A lone tryptophan, the only aromatic residue in the site, lay on a largely helical surface mixing charged and hydrophobic side chains. That surface belonged to the target, a lysozyme inhibitor LprI family protein from Pantoea, and the binder was an antibody Fv.

Target sequence: MYGSQKKLGEQYAGIVVDTQRNWLKFRDGQCHLEAFAAKEGSNPYDFTTNLCIYRMDTERTAVLKLLPY

Starting binder: VH: QVQLQQPGAELVKPGASVKLSCKASGYIPTFYFIHWVKQRPGHGLEWIGEILTDLGLANYNEKIQKKATLTADKSSSTAFMQLSSLTSEDSAVYYCARGNVIGSLTVWGAGTTVTVSS VL: DILLTQSPAILSVSPGERVSFSCRASQSVGSDLHWYQQRTNGSPRLLIKYVSTRASGIPSRFSGSGSGTDFTLSINSVESEDIANYYCQQDYSPPITFGSGTKLEIK

Here is the predicted structure of the unmutated complex.
Amino acid sequence: MYGSQKKLGEQYAGIVVDTQRNWLKFRDGQCHLEAFAAKEGSNPYDFTTNLCIYRMDTERTAVLKLLPY
Amino acid sequence: QVQLQQPGAELVKPGASVKLSCKASGYIPTFYFIHWVKQRPGHGLEWIGEILTDLGLANYNEKIQKKATLTADKSSSTAFMQLSSLTSEDSAVYYCARGNVIGSLTVWGAGTTVTVSS
Amino acid sequence: DILLTQSPAILSVSPGERVSFSCRASQSVGSDLHWYQQRTNGSPRLLIKYVSTRASGIPSRFSGSGSGTDFTLSINSVESEDIANYYCQQDYSPPITFGSGTKLEIK
């Protein structure tokens, strides 16, 4: 019983890490699209990108809080 | 704009443990990985692992005997790596790094030089 | 693990010459290949991300090319400040791995 719970916990954590890695790729792509009209590396680009990241991270936090454990 | 601050040096005895810190400053997204990289004198770069700081979940290089335990303190924006059962082979510079985009490491700390000697 | 083999181990060139660094992956890494510069006593510095995109602040003399398993970093006119070790890195598949490095020397 204890060993099977530990194995399931490790498998679950691995899935969370993999899922979050893929979500970060999506977030970064989305924020690139939202900032596309500005020159990469410029202040308007950075400003738009940071606002986009903040919005998406806030939304993602709410979703992750629904996960078990 | 993001900076990673690491202590410069740690001198430790064989068999001991050390806990290395990596403090992030500047704008920090909620979700990001902090990576840890080892470099022995005269050697290249070796990835130790990564930690997803908001959730405290770590992933390690499975090819390396487990020496490291990665943790994070979200309230202080600090990631930690504890190295245990130190030997002379653990003497190295240990870098922390992160990127604005997953997979590339755009920000590096200055590194902590760990010296293990009797 | 994906092995990144860099060749040669040492490149010796004169100032102003073009130099190319080779990185070969043991399997395809798509475009998830990045290049770093590390000067003596310095931290690694990102030069090129995703094969060919220069990182912010990197001079235009640096460029990258390649695909799949064979990648090249080039400096079209070497300057004395370019003396350093150069590493490739993949993040296509865990674990993240770095190449063995190529040291650039000026004759």

Numbering runs sequentially along each chain, without an antibody scheme. All structures and binding outcomes were computed, and none was measured. The starting design, which had no reliable predicted pose, was the first running best.

## Step 1: Both chains

Under heavy-chain Y to L at position 27 and F to N at position 31 (CDR-H1), plus light-chain K to D at framework position 49, the predicted interface became weaker. Neither design docked convincingly, so no contact explained the drop. All three were discarded.

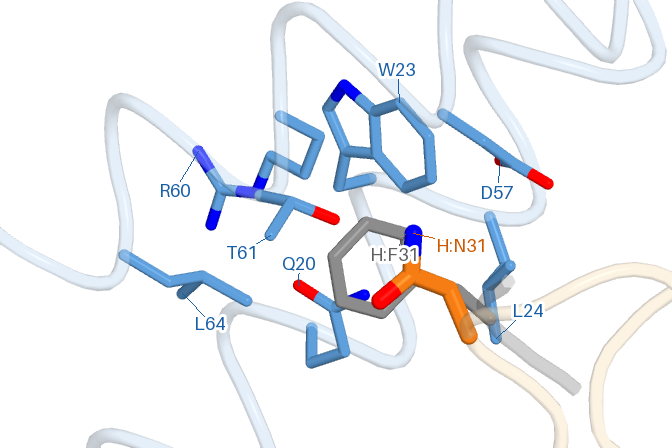
Heavy-chain F to N at position 31 (old side chain gray, new orange), with target residues in blue, including W23, L24, D57 and L64. These views use one predicted model apiece and draw its polar contacts as dashes; only those that persist from model to model count as bonds in the text.

## Step 2: Lysine in CDR-H2

Heavy-chain L to K at position 52 was predicted to be detrimental to binding. The pose remained uncertain, leaving the cause unclear, and the starting design stayed.

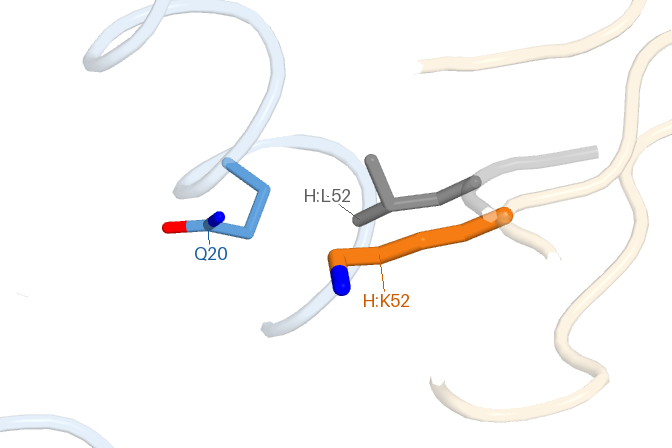
Heavy-chain L to K at position 52, with target Q20.

## Step 3: Glutamate in CDR-H2

Heavy-chain L to E at position 52 shifted predicted binding favorably. A credible pose emerged, with E52 against target Q20. Since leucine and lysine had both fared worse, negative charge may have suited a helix also carrying target R21, although E52 showed no salt bridge. It was kept.

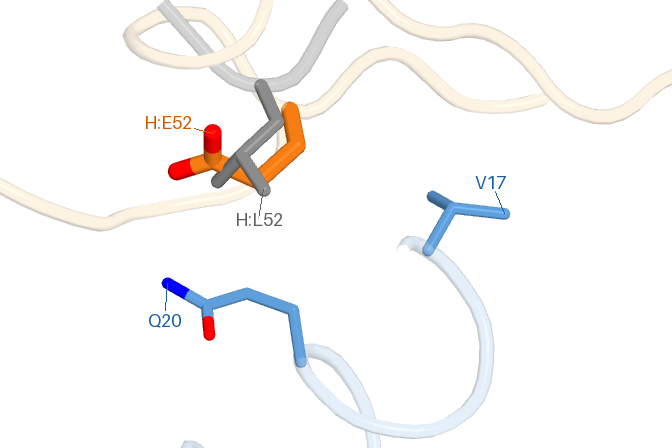
Heavy-chain L to E at position 52, with target V17 and Q20.

## Step 4: Phenylalanine in CDR-H3

The variant with heavy-chain G to F at position 103 outperformed the running best in predicted binding. Glycine had made no stable contact, whereas the ring lay on target R21 and K25, whose long carbon stems offer packing surface. That apparently outweighed losing the heavy-chain V101 backbone hydrogen bond to target D28, heavy-chain I102 packing on target H32, and the light-chain D91 salt bridge to target K25. F103 was carried forward.

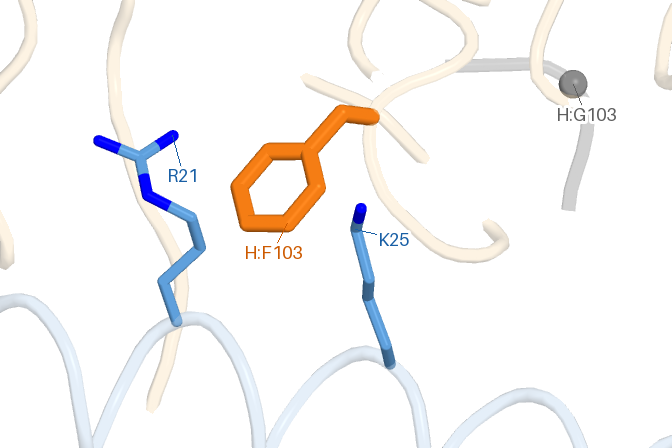
Heavy-chain G to F at position 103, with target R21 and K25 and the old binder laid onto the new pose.

## Step 5: Two acidic side chains

With heavy-chain L to D at position 55 (CDR-H2) and I to E at position 102 (CDR-H3), the modelled interface became far weaker. L55 had rested on target Q20, while I102 had touched target D28 and hydrogen-bonded to it through the backbone. The variant had no dependable pose. Repulsion from D28 was plausible, but the substitutions could not be separated, and both were dropped.

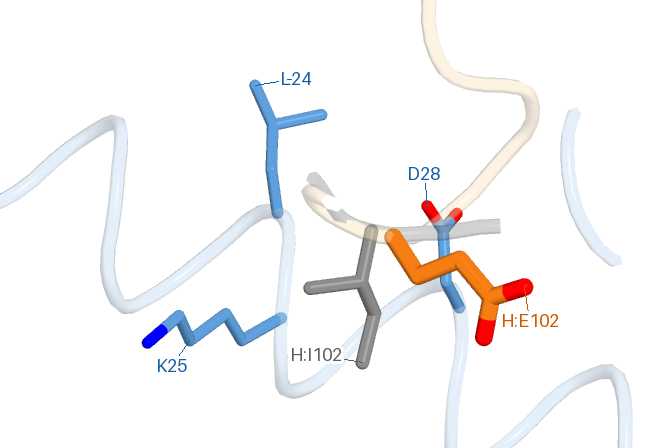
Heavy-chain I to E at position 102, with target L24, K25 and D28 and the variant laid onto the earlier design's pose.

## Step 6: Asparagine in CDR-H1

Heavy-chain F to N at position 33 was expected to harm binding. The ring had covered target V17, R21 and L24, and without it the pose became uncertain. A small polar amide probably could not bury that greasy patch, so F33 stayed.

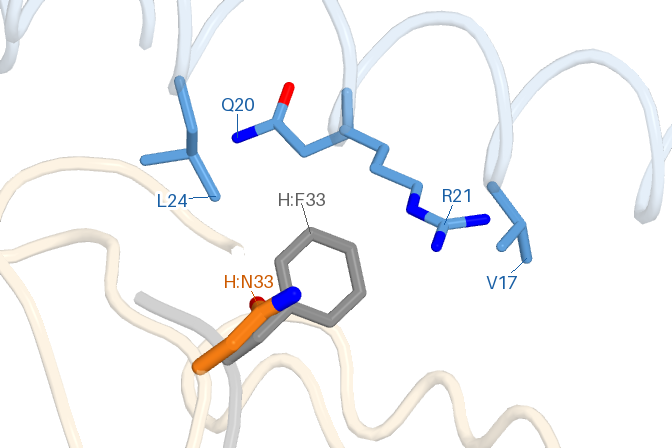
Heavy-chain F to N at position 33, with target V17, Q20, R21 and L24.

## Step 7: Serine in CDR-H1

Placed in the running best, heavy-chain Y to S at position 27 moved predicted binding unfavorably. Tyrosine had leaned on target N50, while serine, presumably too short, made no lasting contact. Y27 was retained.

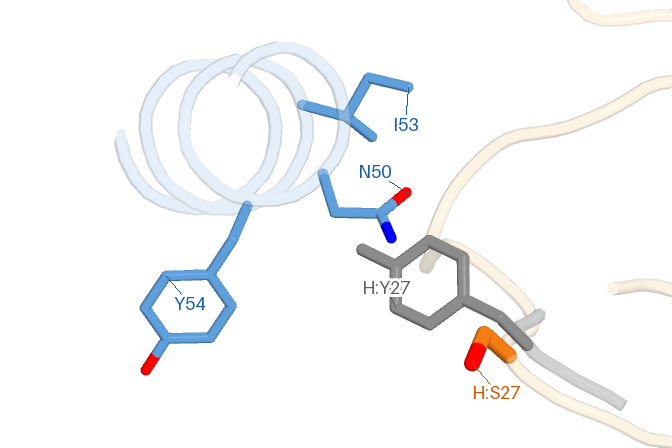
Heavy-chain Y to S at position 27, with target N50, I53 and Y54.

## Step 8: Proline in CDR-H2

The variant with heavy-chain L to P at position 57 underperformed the running best in computed binding. Leucine had nestled against target V16 and V17, and the variant lacked a trustworthy pose. Proline may have both removed hydrophobic packing and bent the loop. It was discarded.

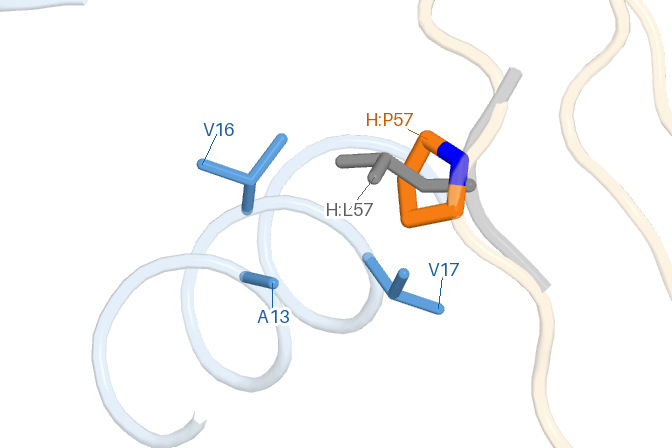
Heavy-chain L to P at position 57, with target A13, V16 and V17.

## Step 9: Both CDR3 loops

Under heavy-chain F to L at position 103 and light-chain D to S at position 91, the predicted interface weakened. F103 had lain across target R21 and K25, and D91 had made a backbone hydrogen bond to K25. No reliable pose survived. Either change could have been responsible, and neither was kept.

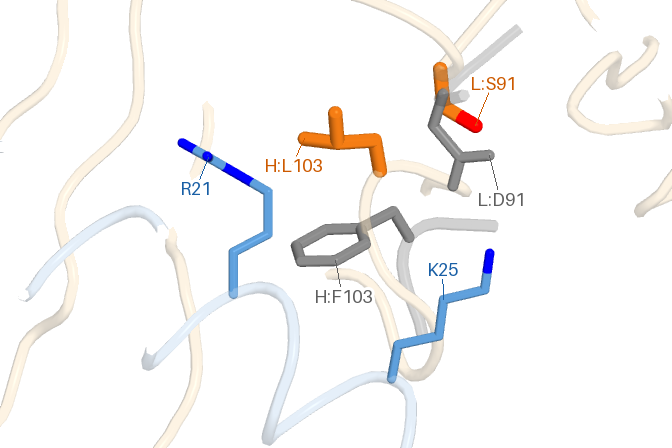
Heavy-chain F to L at position 103 and light-chain D to S at position 91, with target R21 and K25.

## Step 10: CDR-H1 and CDR-L3

Heavy-chain T to K at position 30, together with light-chain P to V at position 94, was predicted to benefit binding. The longer lysine preserved threonine's packing and backbone hydrogen bond with target D57 and also reached target T61. Valine sat against target R21, which proline had only grazed. Either added contact might have helped, and both substitutions were carried forward.

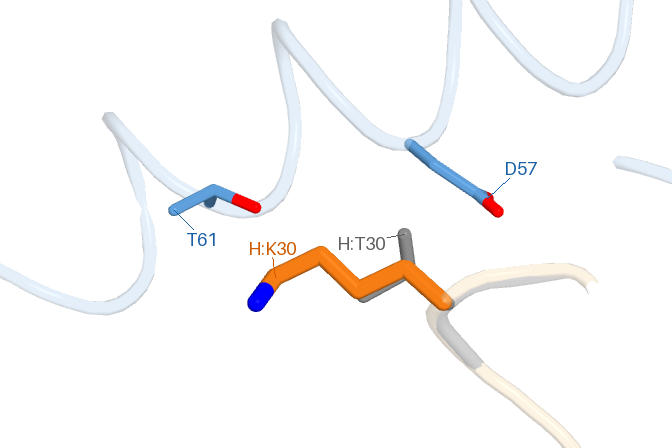
Heavy-chain T to K at position 30, with target D57 and T61.

## Step 11: An isomer in CDR-L3

Light-chain I to L at position 96 left predicted binding about where it was. Isoleucine had merely brushed target R21, so losing that touch apparently cost little. I96 stayed.

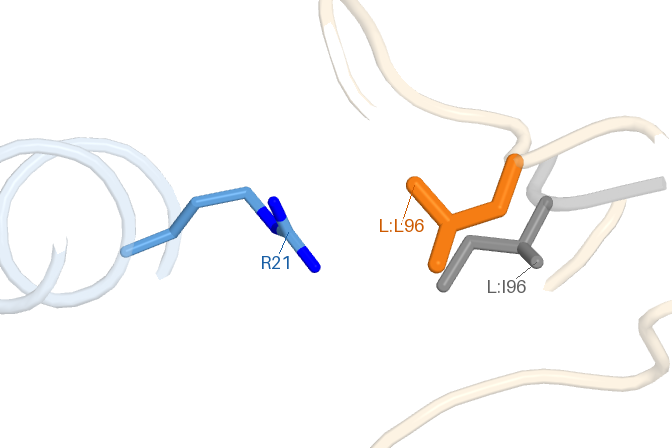
Light-chain I to L at position 96, with target R21.

## Step 12: Asparagine in CDR-H2

The variant with heavy-chain E to N at position 50 fell far below the running best in predicted binding. Glutamate had lain against target R21 and formed a salt bridge with it. With the shorter, neutral asparagine, the pose lost its certainty, suggesting that the charge pair anchored the complex. E50 remained.

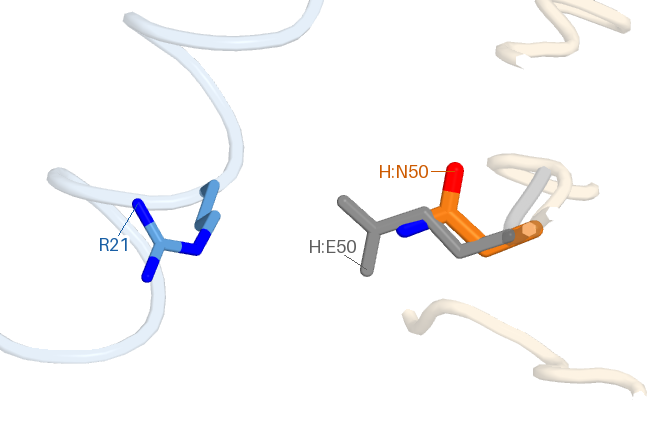
Heavy-chain E to N at position 50, with target R21.

## Step 13: CDR-H3 and CDR-L2

With heavy-chain V to N at position 101 and I to G at position 102, plus light-chain R to L at position 54, the computed interface became far stronger. V101 had packed against target D28, whereas N101 only skimmed D28 and target E40. I102 had by then been barely in reach of D28, but G102 made a backbone hydrogen bond to it. Light-chain position 54 had no steady contact in either form. Glycine's flexibility may have let the loop settle, though no substitution was tested alone. All three were kept.

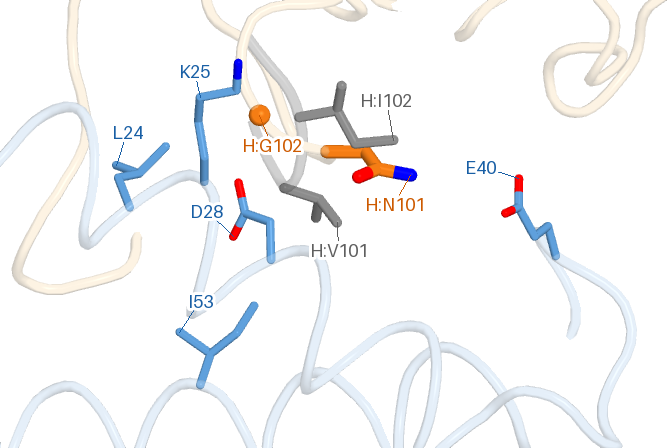
Heavy-chain V to N at position 101 and I to G at position 102, with target L24, K25, D28, E40 and I53.

## Step 14: Three charged side chains

Heavy-chain P to R at position 29 and F to D at position 103, with light-chain L to K at position 54, were predicted to be highly detrimental to binding. P29 had lightly touched target R27, I53 and D57; arginine packed against I53 but brought positive charge close to R27. F103 had covered target R21, L24 and K25, while aspartate only grazed K25. Light-chain position 54 stayed out of contact, and heavy-chain K30 lost its backbone bond to target D57. Repulsion and lost packing were both plausible causes, and the set was dropped.

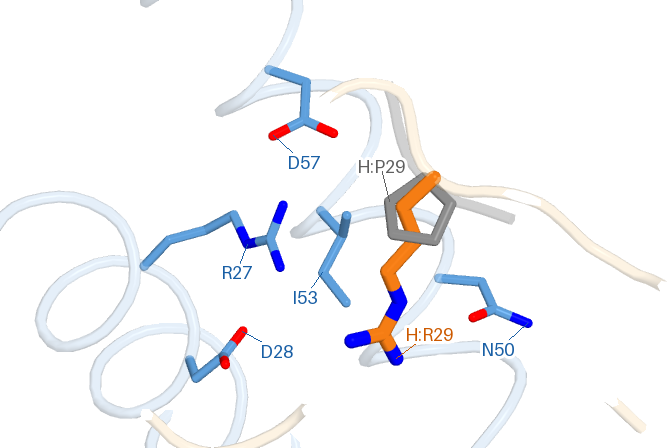
Heavy-chain P to R at position 29, with target R27, D28, N50, I53 and D57.

## Step 15: Heavy-chain position 58

Heavy-chain A to P at position 58, in CDR-H2, left expected binding essentially unchanged. Both residues only brushed target V17, so proline probably had less to disturb here than at heavy-chain position 57. It was not adopted.

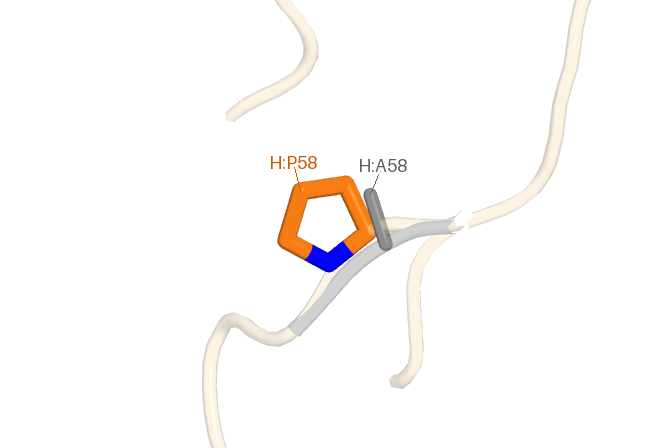
Heavy-chain A to P at position 58, with no target residue close enough to be drawn.

## Step 16: Glutamate in CDR-H3

The variant with heavy-chain N to E at position 101 paralleled the running best in predicted binding. Asparagine's light contacts with target D28 and E40 gave way to a like charge near E40, and heavy-chain L55 lost its packing on target L64. The contacts did not explain why this was tolerated. N101 stayed.

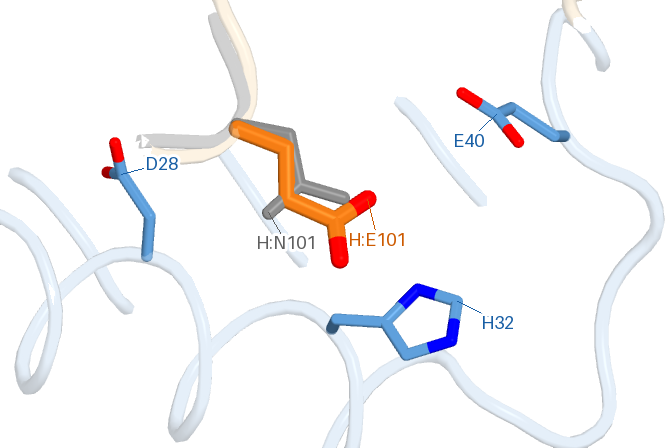
Heavy-chain N to E at position 101, with target D28, H32 and E40.

## Step 17: Two aromatics in CDR-L3

Under light-chain D to W at position 91 and I to F at position 96, the predicted interface became far weaker. D91 had regained its salt bridge to target K25, and tryptophan made no stable contact in its place. F96 pressed on target R21, which isoleucine had only grazed, and heavy-chain N101 gained packing on target D28. However, heavy-chain L55, N59 and F103 lost their packing on target L64, V17 and L24, respectively. The missing charge pair was a likely contributor, and both substitutions were discarded.

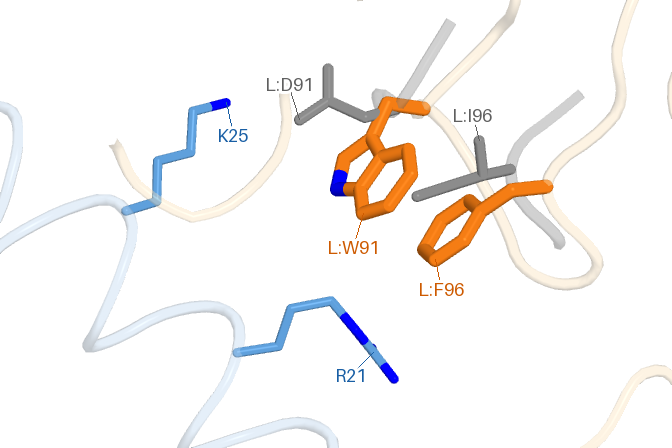
Light-chain D to W at position 91 and I to F at position 96, with target R21 and K25.

## Step 18: Leucine in CDR-L3

Light-chain D to L at position 91 was predicted to be severely detrimental to binding. The salt bridge to target K25 vanished with nothing replacing it. Heavy-chain L55 and N59 again came off target L64 and V17, and heavy-chain G102 lost its backbone bond to target D28. Leucine is close to aspartate in size, which pointed to charge as the missing feature. D91 stayed.

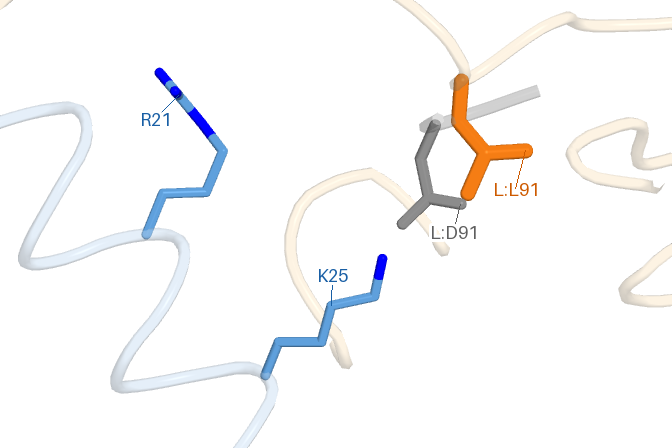
Light-chain D to L at position 91, with target R21 and K25.

## What the predictions favored

The best design overall came from step 13, with a confidently modelled interface and far better predicted binding than the start. It carried new heavy-chain residues K30, E52, N101, G102 and F103, and light-chain L54 and V94.

Final binder: VH: QVQLQQPGAELVKPGASVKLSCKASGYIPKFYFIHWVKQRPGHGLEWIGEIETDLGLANYNEKIQKKATLTADKSSSTAFMQLSSLTSEDSAVYYCARGNNGFSLTVWGAGTTVTVSS VL: DILLTQSPAILSVSPGERVSFSCRASQSVGSDLHWYQQRTNGSPRLLIKYVSTLASGIPSRFSGSGSGTDFTLSINSVESEDIANYYCQQDYSVPITFGSGTKLEIK

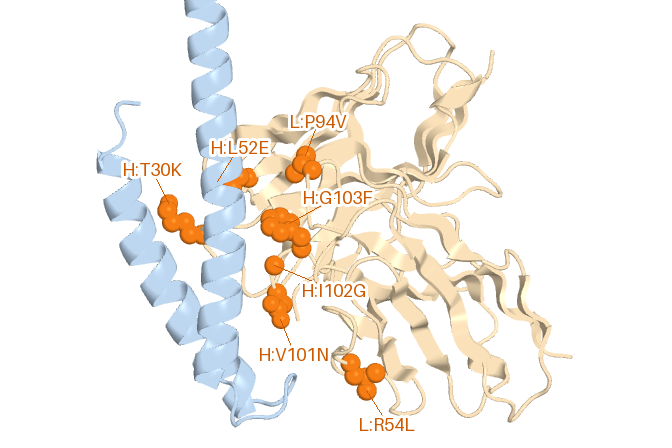
The final complex, with the target pale blue, the binder pale orange and side chains differing from the start as orange spheres.

The predictions favored acidic partners for target R21 and K25, above all heavy-chain E50 and light-chain D91. Light-chain D32 also paired with K25, and light-chain K49 with target E40, though neither was tested alone. Glutamate was preferred at heavy-chain position 52, beside target Q20.

Around those charges, the models favored hydrophobic cover: aromatic heavy-chain F33 and F103 over target R21 and L24, and heavy-chain L57 on target V16 and V17. Heavy-chain F31 lay on target W23 and L64, and tyrosine did better than serine at heavy-chain position 27. Backbone hydrogen bonds from heavy-chain K30 and G102 to target D57 and D28 added to the interface.

The predictions argued against neutralizing heavy-chain E50 or light-chain D91, shrinking the aromatic rings, or putting lysine at heavy-chain position 52 or proline at 57. Less certainly, because they came in combinations, they also disfavored positive charge beside target R27 and acids at heavy-chain positions 55, 102 and 103.